The target was a TetR-family transcriptional regulator from Alphaproteobacteria, or possibly one domain of it. Its site was largely helical. The nonpolar side chains of L12, L13, V16, I20, P58, A59, L61, F62 and W126 lay among the charges of K9, K15, E19, R23, R65, E66 and R68, while loops contributed Y5, F6, D7, D8 and R56.

Target sequence: MLYQYFDDKRDLLYKVILEILERYNRDIPSALSGVTDPLLRLQTAAIAYYRVIDDRVPATLFSYRESRSLDRDQRAALKAKELQTNNLIKDRIDECINAGFCIDFNPELATYWIISSAHAWGLKHWRLAQIVSFEDYVRQSLGVILNGMLNEAGHRHWSAHNLLDGRPLP

The binder was a 73-residue minibinder that met this surface with two helices and the loop between them.

Starting sequence: SKEEEEKEHIRKVFDEAEELIEEFVENNPDYEYLDDDDDDDGSALDEEVEAFLDTLYERAQELIKEFEAAQAQ

Backbone model:
């Protein structure tokens, strides 16, 4: 029964990569539990996304490099998983837009700016970790993005709901 | 339950695989940076990755055999 889950070494690789990617779908919703404010939810979800990568930098790097050796159907499944995971961030951006906190922009592009900055921590960790701590990387990267996304009402709200103000990240 | 035990053993396979991945990446410092400008069309690192995937698969098979042996008892 169990040996039926792994047809060959490429199938094992594929399923291991899928399991590594499932950490986002477990950890981000877990971090959001009990958080109700839209701007705190966005910050919490993004920080959790960065933390999945920081906790497992070698796994992140391995997944990126070795996914190219997978077949077409396996890569299509990984892309579908990526889009599912992206919605954990995009839905939080939509919540902030619906609350009236944001200027006008494409929410999927904003999602990718957050996600790309998180992936850079893993993919360029050999350099970035020499420059800044993980917490400072998150504060500066997410801080620049939020500073650009929020309108005047959003900035006023953020002054009382700011996880990036120097206190320890959650 | 048998189903919960099977899920736990598959999780152990994935946890072991991730530990092996971490060791592989740490033992291959050039892995985090490949110089695409190198004229190396059959690099030793590609061969090391293939050998690592064989090791990963063999280890997964060993864990599955151990689970099956325990279930037969």
């Amino acid at each position: 029964m169990l040996y039926q889950y792994f047809d060959d070494k490429r199938d094992l690789l594929y399923k291991v990569i899928l399991e590594i990617l499932e950490r986002y779908n477990r950890d981000i919703p877990s971090a959001l539990s009990g958080v109700t404010d839209p701007l705190l939810r966005l910050q919490t979800a993004a920080i959790a996304y960065y933390r999945v990568i920081d906790d497992r930098v070698p796994a992140t790097l391995f997944s990126y490099r070795e996914s190219r050796s997978l077949d077409r159907d396996q890569r299509a499944a990984l892309k579908a998983k990526e889009l599912q995971t992206n919605n954990l961030i995009k839905d939080r951006i939509d919540e902030c837009i619906n609350a009236g906190f944001c200027i006008d922009f494409n929410p999927e592009l904003a999602t990718y700016w957050i996600i790309s900055s998180a992936h850079a921590w893993g993919l360029k960790h050999w350099r970035l970790a020499q420059i800044v701590s993980f917490e400072d990387y998150v504060r500066q990267s997410l801080g620049v993005i939020l500073n650009g996304m929020l309108n005047e009402a959003g900035h006023r709200h953020w002054s009382a709901h700011n996880l990036l103000d120097g206190r320890p990240l959650p | 339950s048998k189903e919960e035990e099977e899920k736990e053993h598959i999780r152990k396979v994935f946890d072991e695989a991730e530990e092996l991945i971490e060791e592989f990446v740490e033992n291959n410092p050039d892995y985090e940076y490949l110089d695409d400008d190198d004229d190396d069309d059959g690099s030793a690192l590609d061969e090391e990755v293939e050998a690592f995937l064989d090791t990963l698969y063999e280890r997964a098979q060993e864990l599955i055999k151990e689970f099956e042996a325990a279930q037969a008892q």

Nothing was measured experimentally; all structures and binding effects described here were computed predictions.

Applied to the starting design, the substitution F14->L in the first helix was predicted to favor binding. Phenylalanine had rested against target F6, K15, V16 and E19, and leucine kept the same partners. Nearby, binder E18 reached target I20, binder E19 paired with target R56, and binder E22 formed a hydrogen bond to the backbone of target A59, although binder A17 and L34 lost their packing. The smaller side chain may have let the helix settle more closely. This became the best design so far.

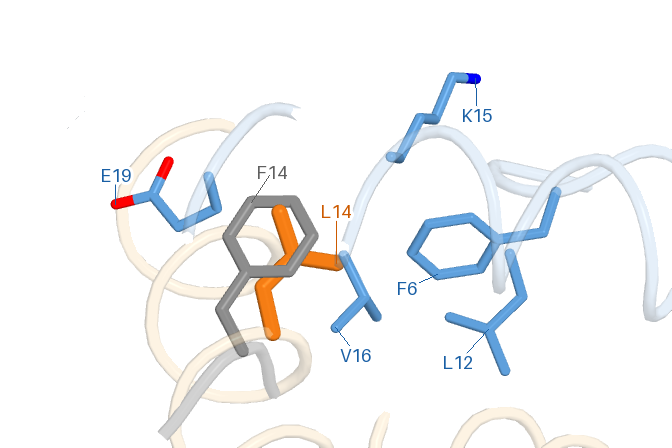
Binder F14->L, with the old side chain in gray, the new one in orange and target F6, L12, K15, V16 and E19 in blue. In every panel, a dashed line is a polar contact in that particular model; only those that persist from model to model count as bonds in the text.

Predicted affinity after D35->A, in the binder's loop, stood level with that of the best design so far. Aspartate had formed a salt bridge with target R65, whereas alanine lay against target L61. New salt bridges appeared from binder D36 to target K124 and from binder E50 to target R10, perhaps offsetting the loss. The substitution was not kept.

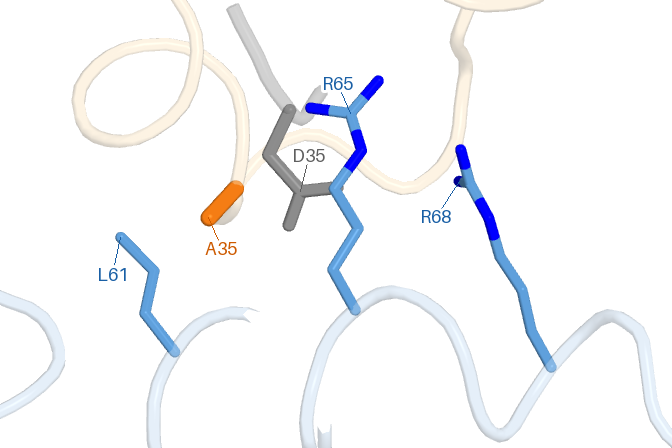
Binder D35->A beside target L61, R65 and R68.

A design with L34->A in the loop and Y57->F in the second helix was expected to come out even with the best so far. Position 34 only grazed target R65 with either side chain. At position 57, removing the hydroxyl went with the loss of a hydrogen bond to the backbone of target F6 and of packing on that residue. The ring still lay on target D8, K9 and L12 and now also met L2, which suggested that the hydroxyl was dispensable. Neither substitution was retained.

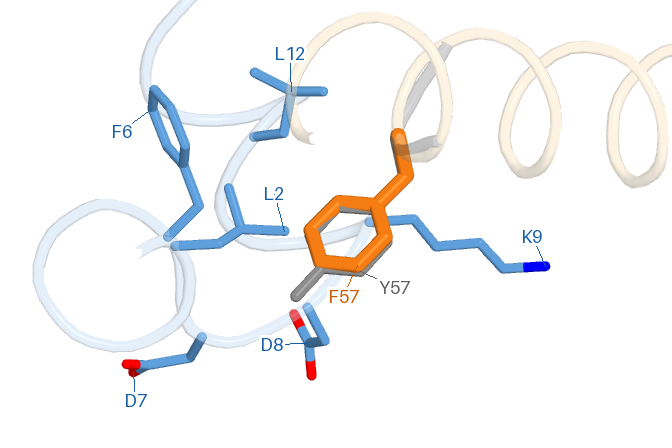
Binder Y57->F with target L2, F6, D7, D8, K9 and L12.

When E18->Y and V49->A were introduced into the first and second helices, modelled binding to the target weakened. Binder E18 had formed salt bridges with target R23 and R56 and packed against I20. Tyrosine still touched R56 and A59, but its neutral ring could not pair with the arginines, and the neighboring interactions of binder E19 with R56 and binder E22 with A59 also disappeared. Position 49 lay at the margin of target E66 before and after. The lost charge pairing was the likelier cause, though the two substitutions were not separated, and both were discarded.

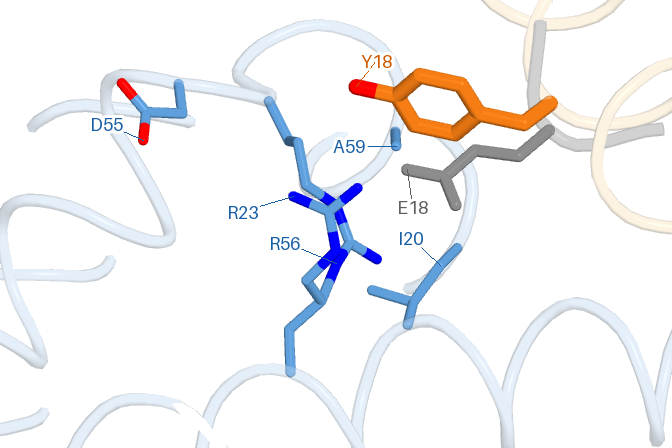
Binder E18->Y with target I20, R23, D55, R56 and A59.

The variant carrying L14->R and F24->L, both in the first helix, was computed to bind the target far worse. Arginine gave up leucine's packing on target F6, K15 and V16, keeping only E19, and brought a positive charge close to target R23 and R26. The binder shifted on the target, and its V13 lost contact with target F6. Since position 24 still rested on target F62, repulsion and lost packing at position 14 offered the more plausible explanation, although F24->L may have contributed. The pair was dropped.

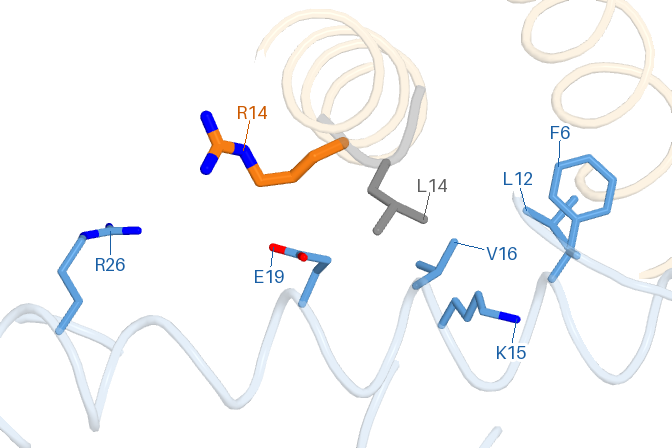
Binder L14->R with target F6, L12, K15, V16, E19 and R26.

Modelled in complex with the target, the design with I10->Y in the first helix and L56->M in the second appeared to be a stronger binder. Isoleucine had touched target Y5 alone, whereas the broader tyrosine ring lay against both Y5 and F6. Target Y5 also gained hydrogen bonds with binder E6 and H9 and packing from binder V13, while binder Y57 let go of target F6. Methionine sat on target L12, as leucine had. Fuller enclosure of the target's aromatic pair may explain the gain, but neither substitution was tested alone. Both joined L14 in the new best design so far.

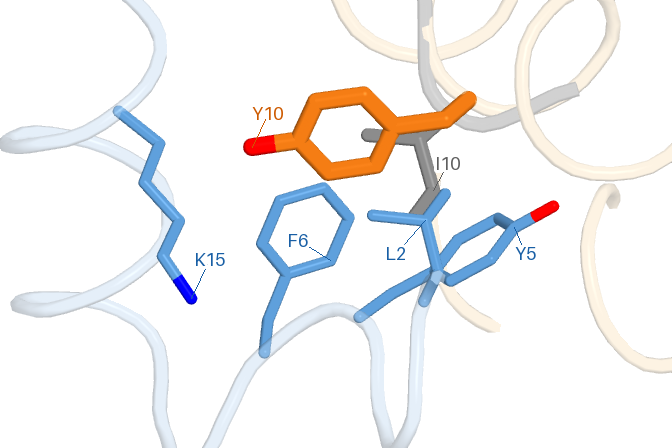
Binder I10->Y with target L2, Y5, F6 and K15.

Applied to that design, I21->M in the first helix and E32->R in the loop were together predicted to be neutral for binding. The longer methionine kept isoleucine's contact with target F62 and extended to V16. Arginine stayed on target L61 but lost the contact that glutamate had made with W126. A gain and a loss may have cancelled, or both may have been minor. Neither was carried forward.

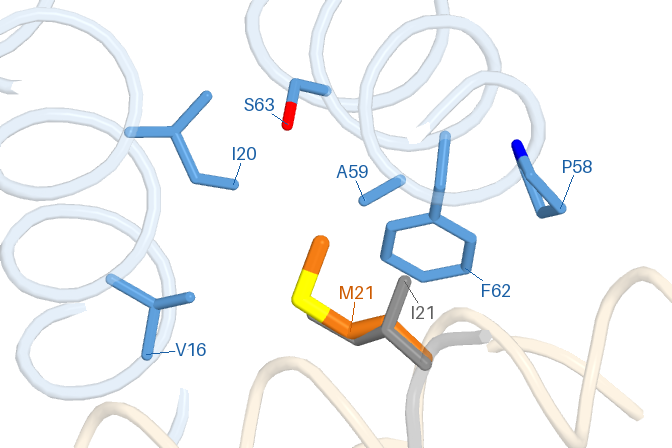
Binder I21->M with target V16, I20, P58, A59, F62 and S63.

Computed affinity after E6->R and I21->M, both in the first helix, matched that of the best design so far. Arginine added packing on target Y3 and Y5 and preserved the hydrogen bond to Y5, a backbone interaction that needed no particular side chain. Methionine again bridged target V16 and F62, while binder L53 moved from target L13 to K9. The added contacts brought no evident benefit, and the pair was set aside.

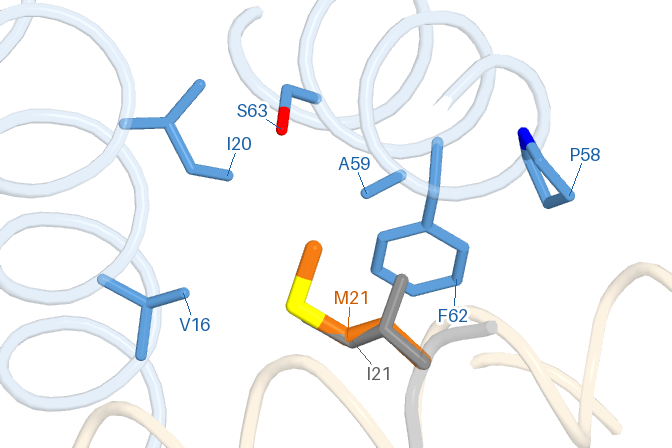
Binder I21->M among target V16, I20, P58, A59, F62 and S63.

Combining E6->R with E32->R was expected to leave the binder level with the best design so far. Position 6 kept only its backbone hydrogen bond with target Y5, and position 32 again held target L61 while releasing W126. Neither glutamate had been in a salt bridge with the target, which may be why reversing both charges mattered so little. The substitutions were not adopted.

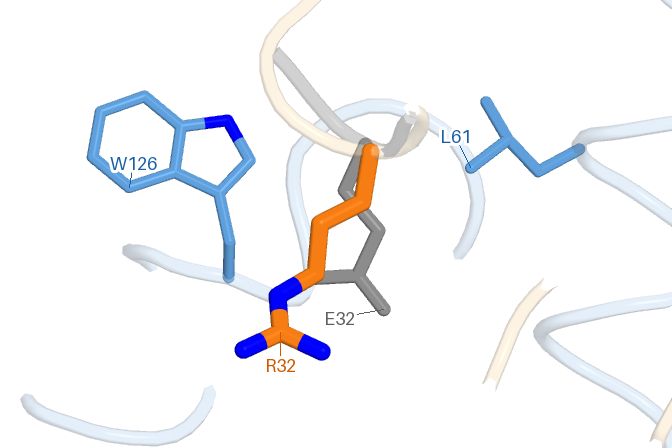
Binder E32->R beside target L61 and W126.

With Y33->E introduced into the loop and Q71->D near the end of the second helix, predicted binding stayed about the same. Glutamate lay against target W126 as tyrosine had, so an aromatic ring seemed unnecessary there. Position 71 had no lasting contact with the target in either form. Elsewhere, binder Y31 gained a backbone hydrogen bond with target R65, and binder H9 and V13 lost their hold on target Y5. Neither substitution was kept.

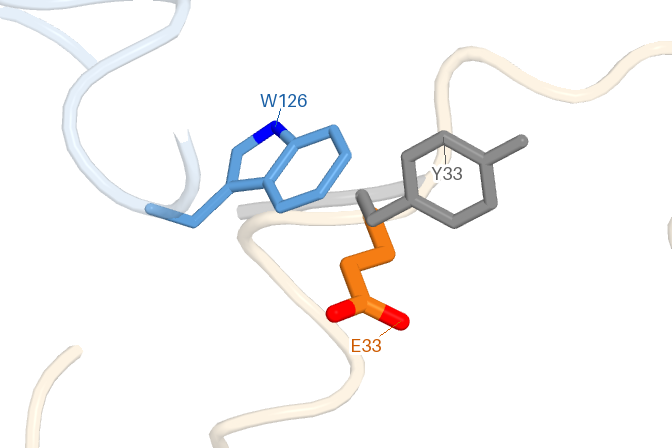
Binder Y33->E beside target W126.

The Y57->F variant was predicted to bind the target about as well as the best design so far. In this background the tyrosine had already lost its hydrogen bond to target F6, and phenylalanine reproduced its packing on target D8, K9 and L12. As in the earlier design with this substitution, the ring seemed sufficient without its hydroxyl. Tyrosine remained in place.

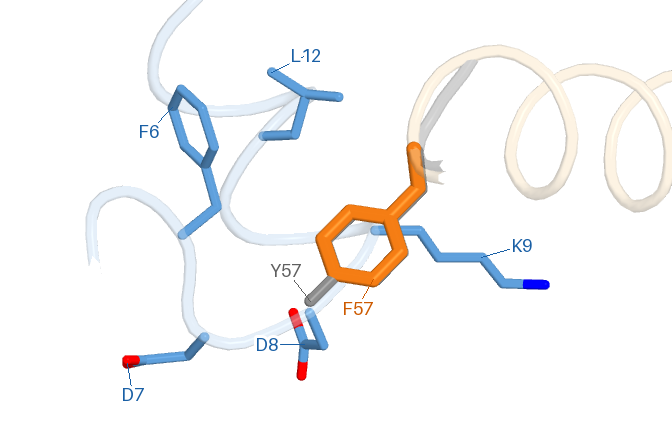
Binder Y57->F with target F6, D7, D8, K9 and L12.

In the modelled complex, the A51->E variant seemed no different as a binder. This position in the second helix made no persistent contact with the target as either alanine or glutamate, so the new charge had no apparent partner. Binder V13 slipped off target Y5, with no obvious link to the substitution. Alanine was retained.

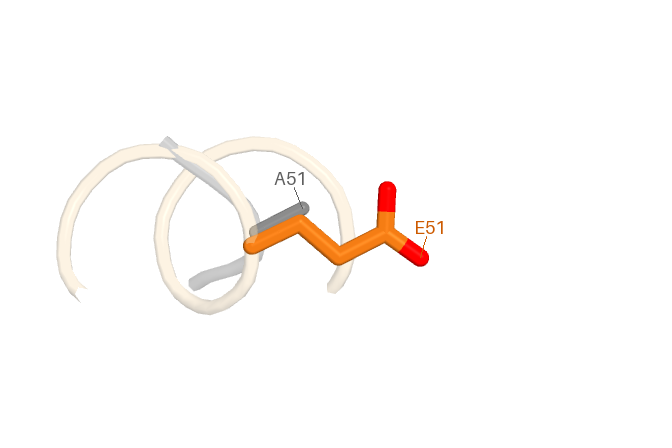
Binder A51->E, with no target residue close enough to be drawn.

Applied alone to the best design so far, I21->M was computed to be neutral for binding. Methionine touched target V16 and A59 as well as F62, while binder L53 again exchanged target L13 for K9. All the designs with this substitution thus suggested that the nonpolar patch accepted a longer side chain without rewarding it. Isoleucine stayed.

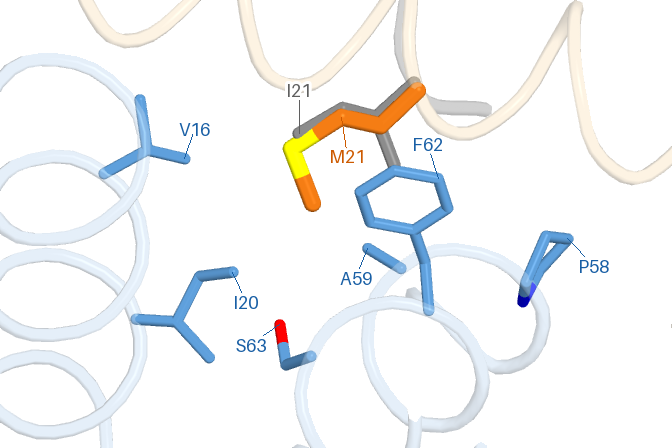
Binder I21->M near target V16, I20, P58, A59, F62 and S63.

Predicted affinity after K7->F in the first helix and F67->Y in the second stood level with that of the best design so far. Position 7 did not engage the target steadily as lysine or phenylalanine, and either ring at position 67 merely brushed target Y5. Binder A60 gained a contact with target F6, but the substituted positions were probably too peripheral to matter. Both changes were left behind.

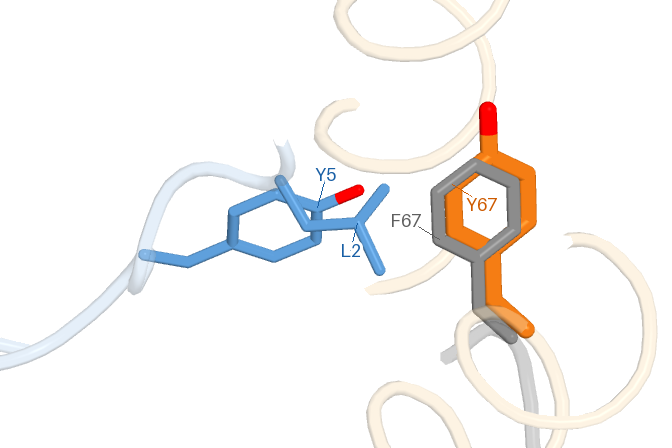
Binder F67->Y with target L2 and Y5.

A design with E32->A in the loop and E50->A in the second helix was expected to come out on a par with the best so far. Shortening position 32 left only glancing contact with target L61, R65 and W126, and alanine at position 50 gave up a salt bridge with target K9. Binder D54 also paired with that lysine, which may have made E50 redundant. Neither alanine was kept.

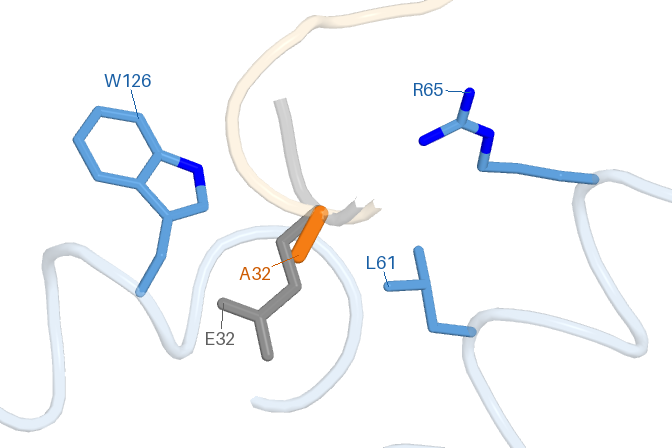
Binder E32->A with target L61, R65 and W126.

The best design overall carried I10->Y, F14->L and L56->M. It was predicted to bind better than the starting design, and its interface was modelled with confidence.

Final sequence: SKEEEEKEHYRKVLDEAEELIEEFVENNPDYEYLDDDDDDDGSALDEEVEAFLDTMYERAQELIKEFEAAQAQ

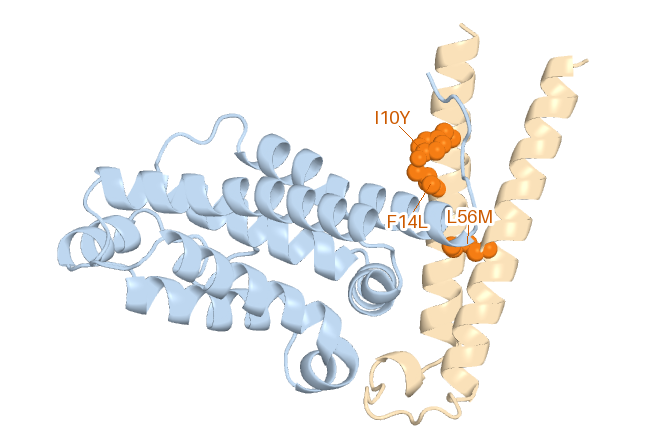
The whole final complex, with the target in pale blue, the binder in pale orange and the side chains that differ from the start as orange spheres.

The predictions favored a binder whose first helix matched the target's change from nonpolar to positively charged surface. At binder position 14, against target F6 and V16, they preferred leucine to phenylalanine. At position 18 they supported an acidic side chain facing target R23 and R56. They also favored tyrosine at position 10, on target Y5 and F6, together with methionine at position 56, on target L12. Nonpolar binder residues at 21, 24, 25, 31, 52 and 53 covered target F62, and either tyrosine or phenylalanine served at 57, although the need for most of this packing went untested.

Binder positions 6, 7, 32 to 35, 50, 51, 67 and 71 tolerated the substitutions tried, with no predicted gain. The changes to avoid, each inferred from a paired substitution, were removing the negative charge at position 18 and, above all, placing a positive charge at position 14, near the target's arginines.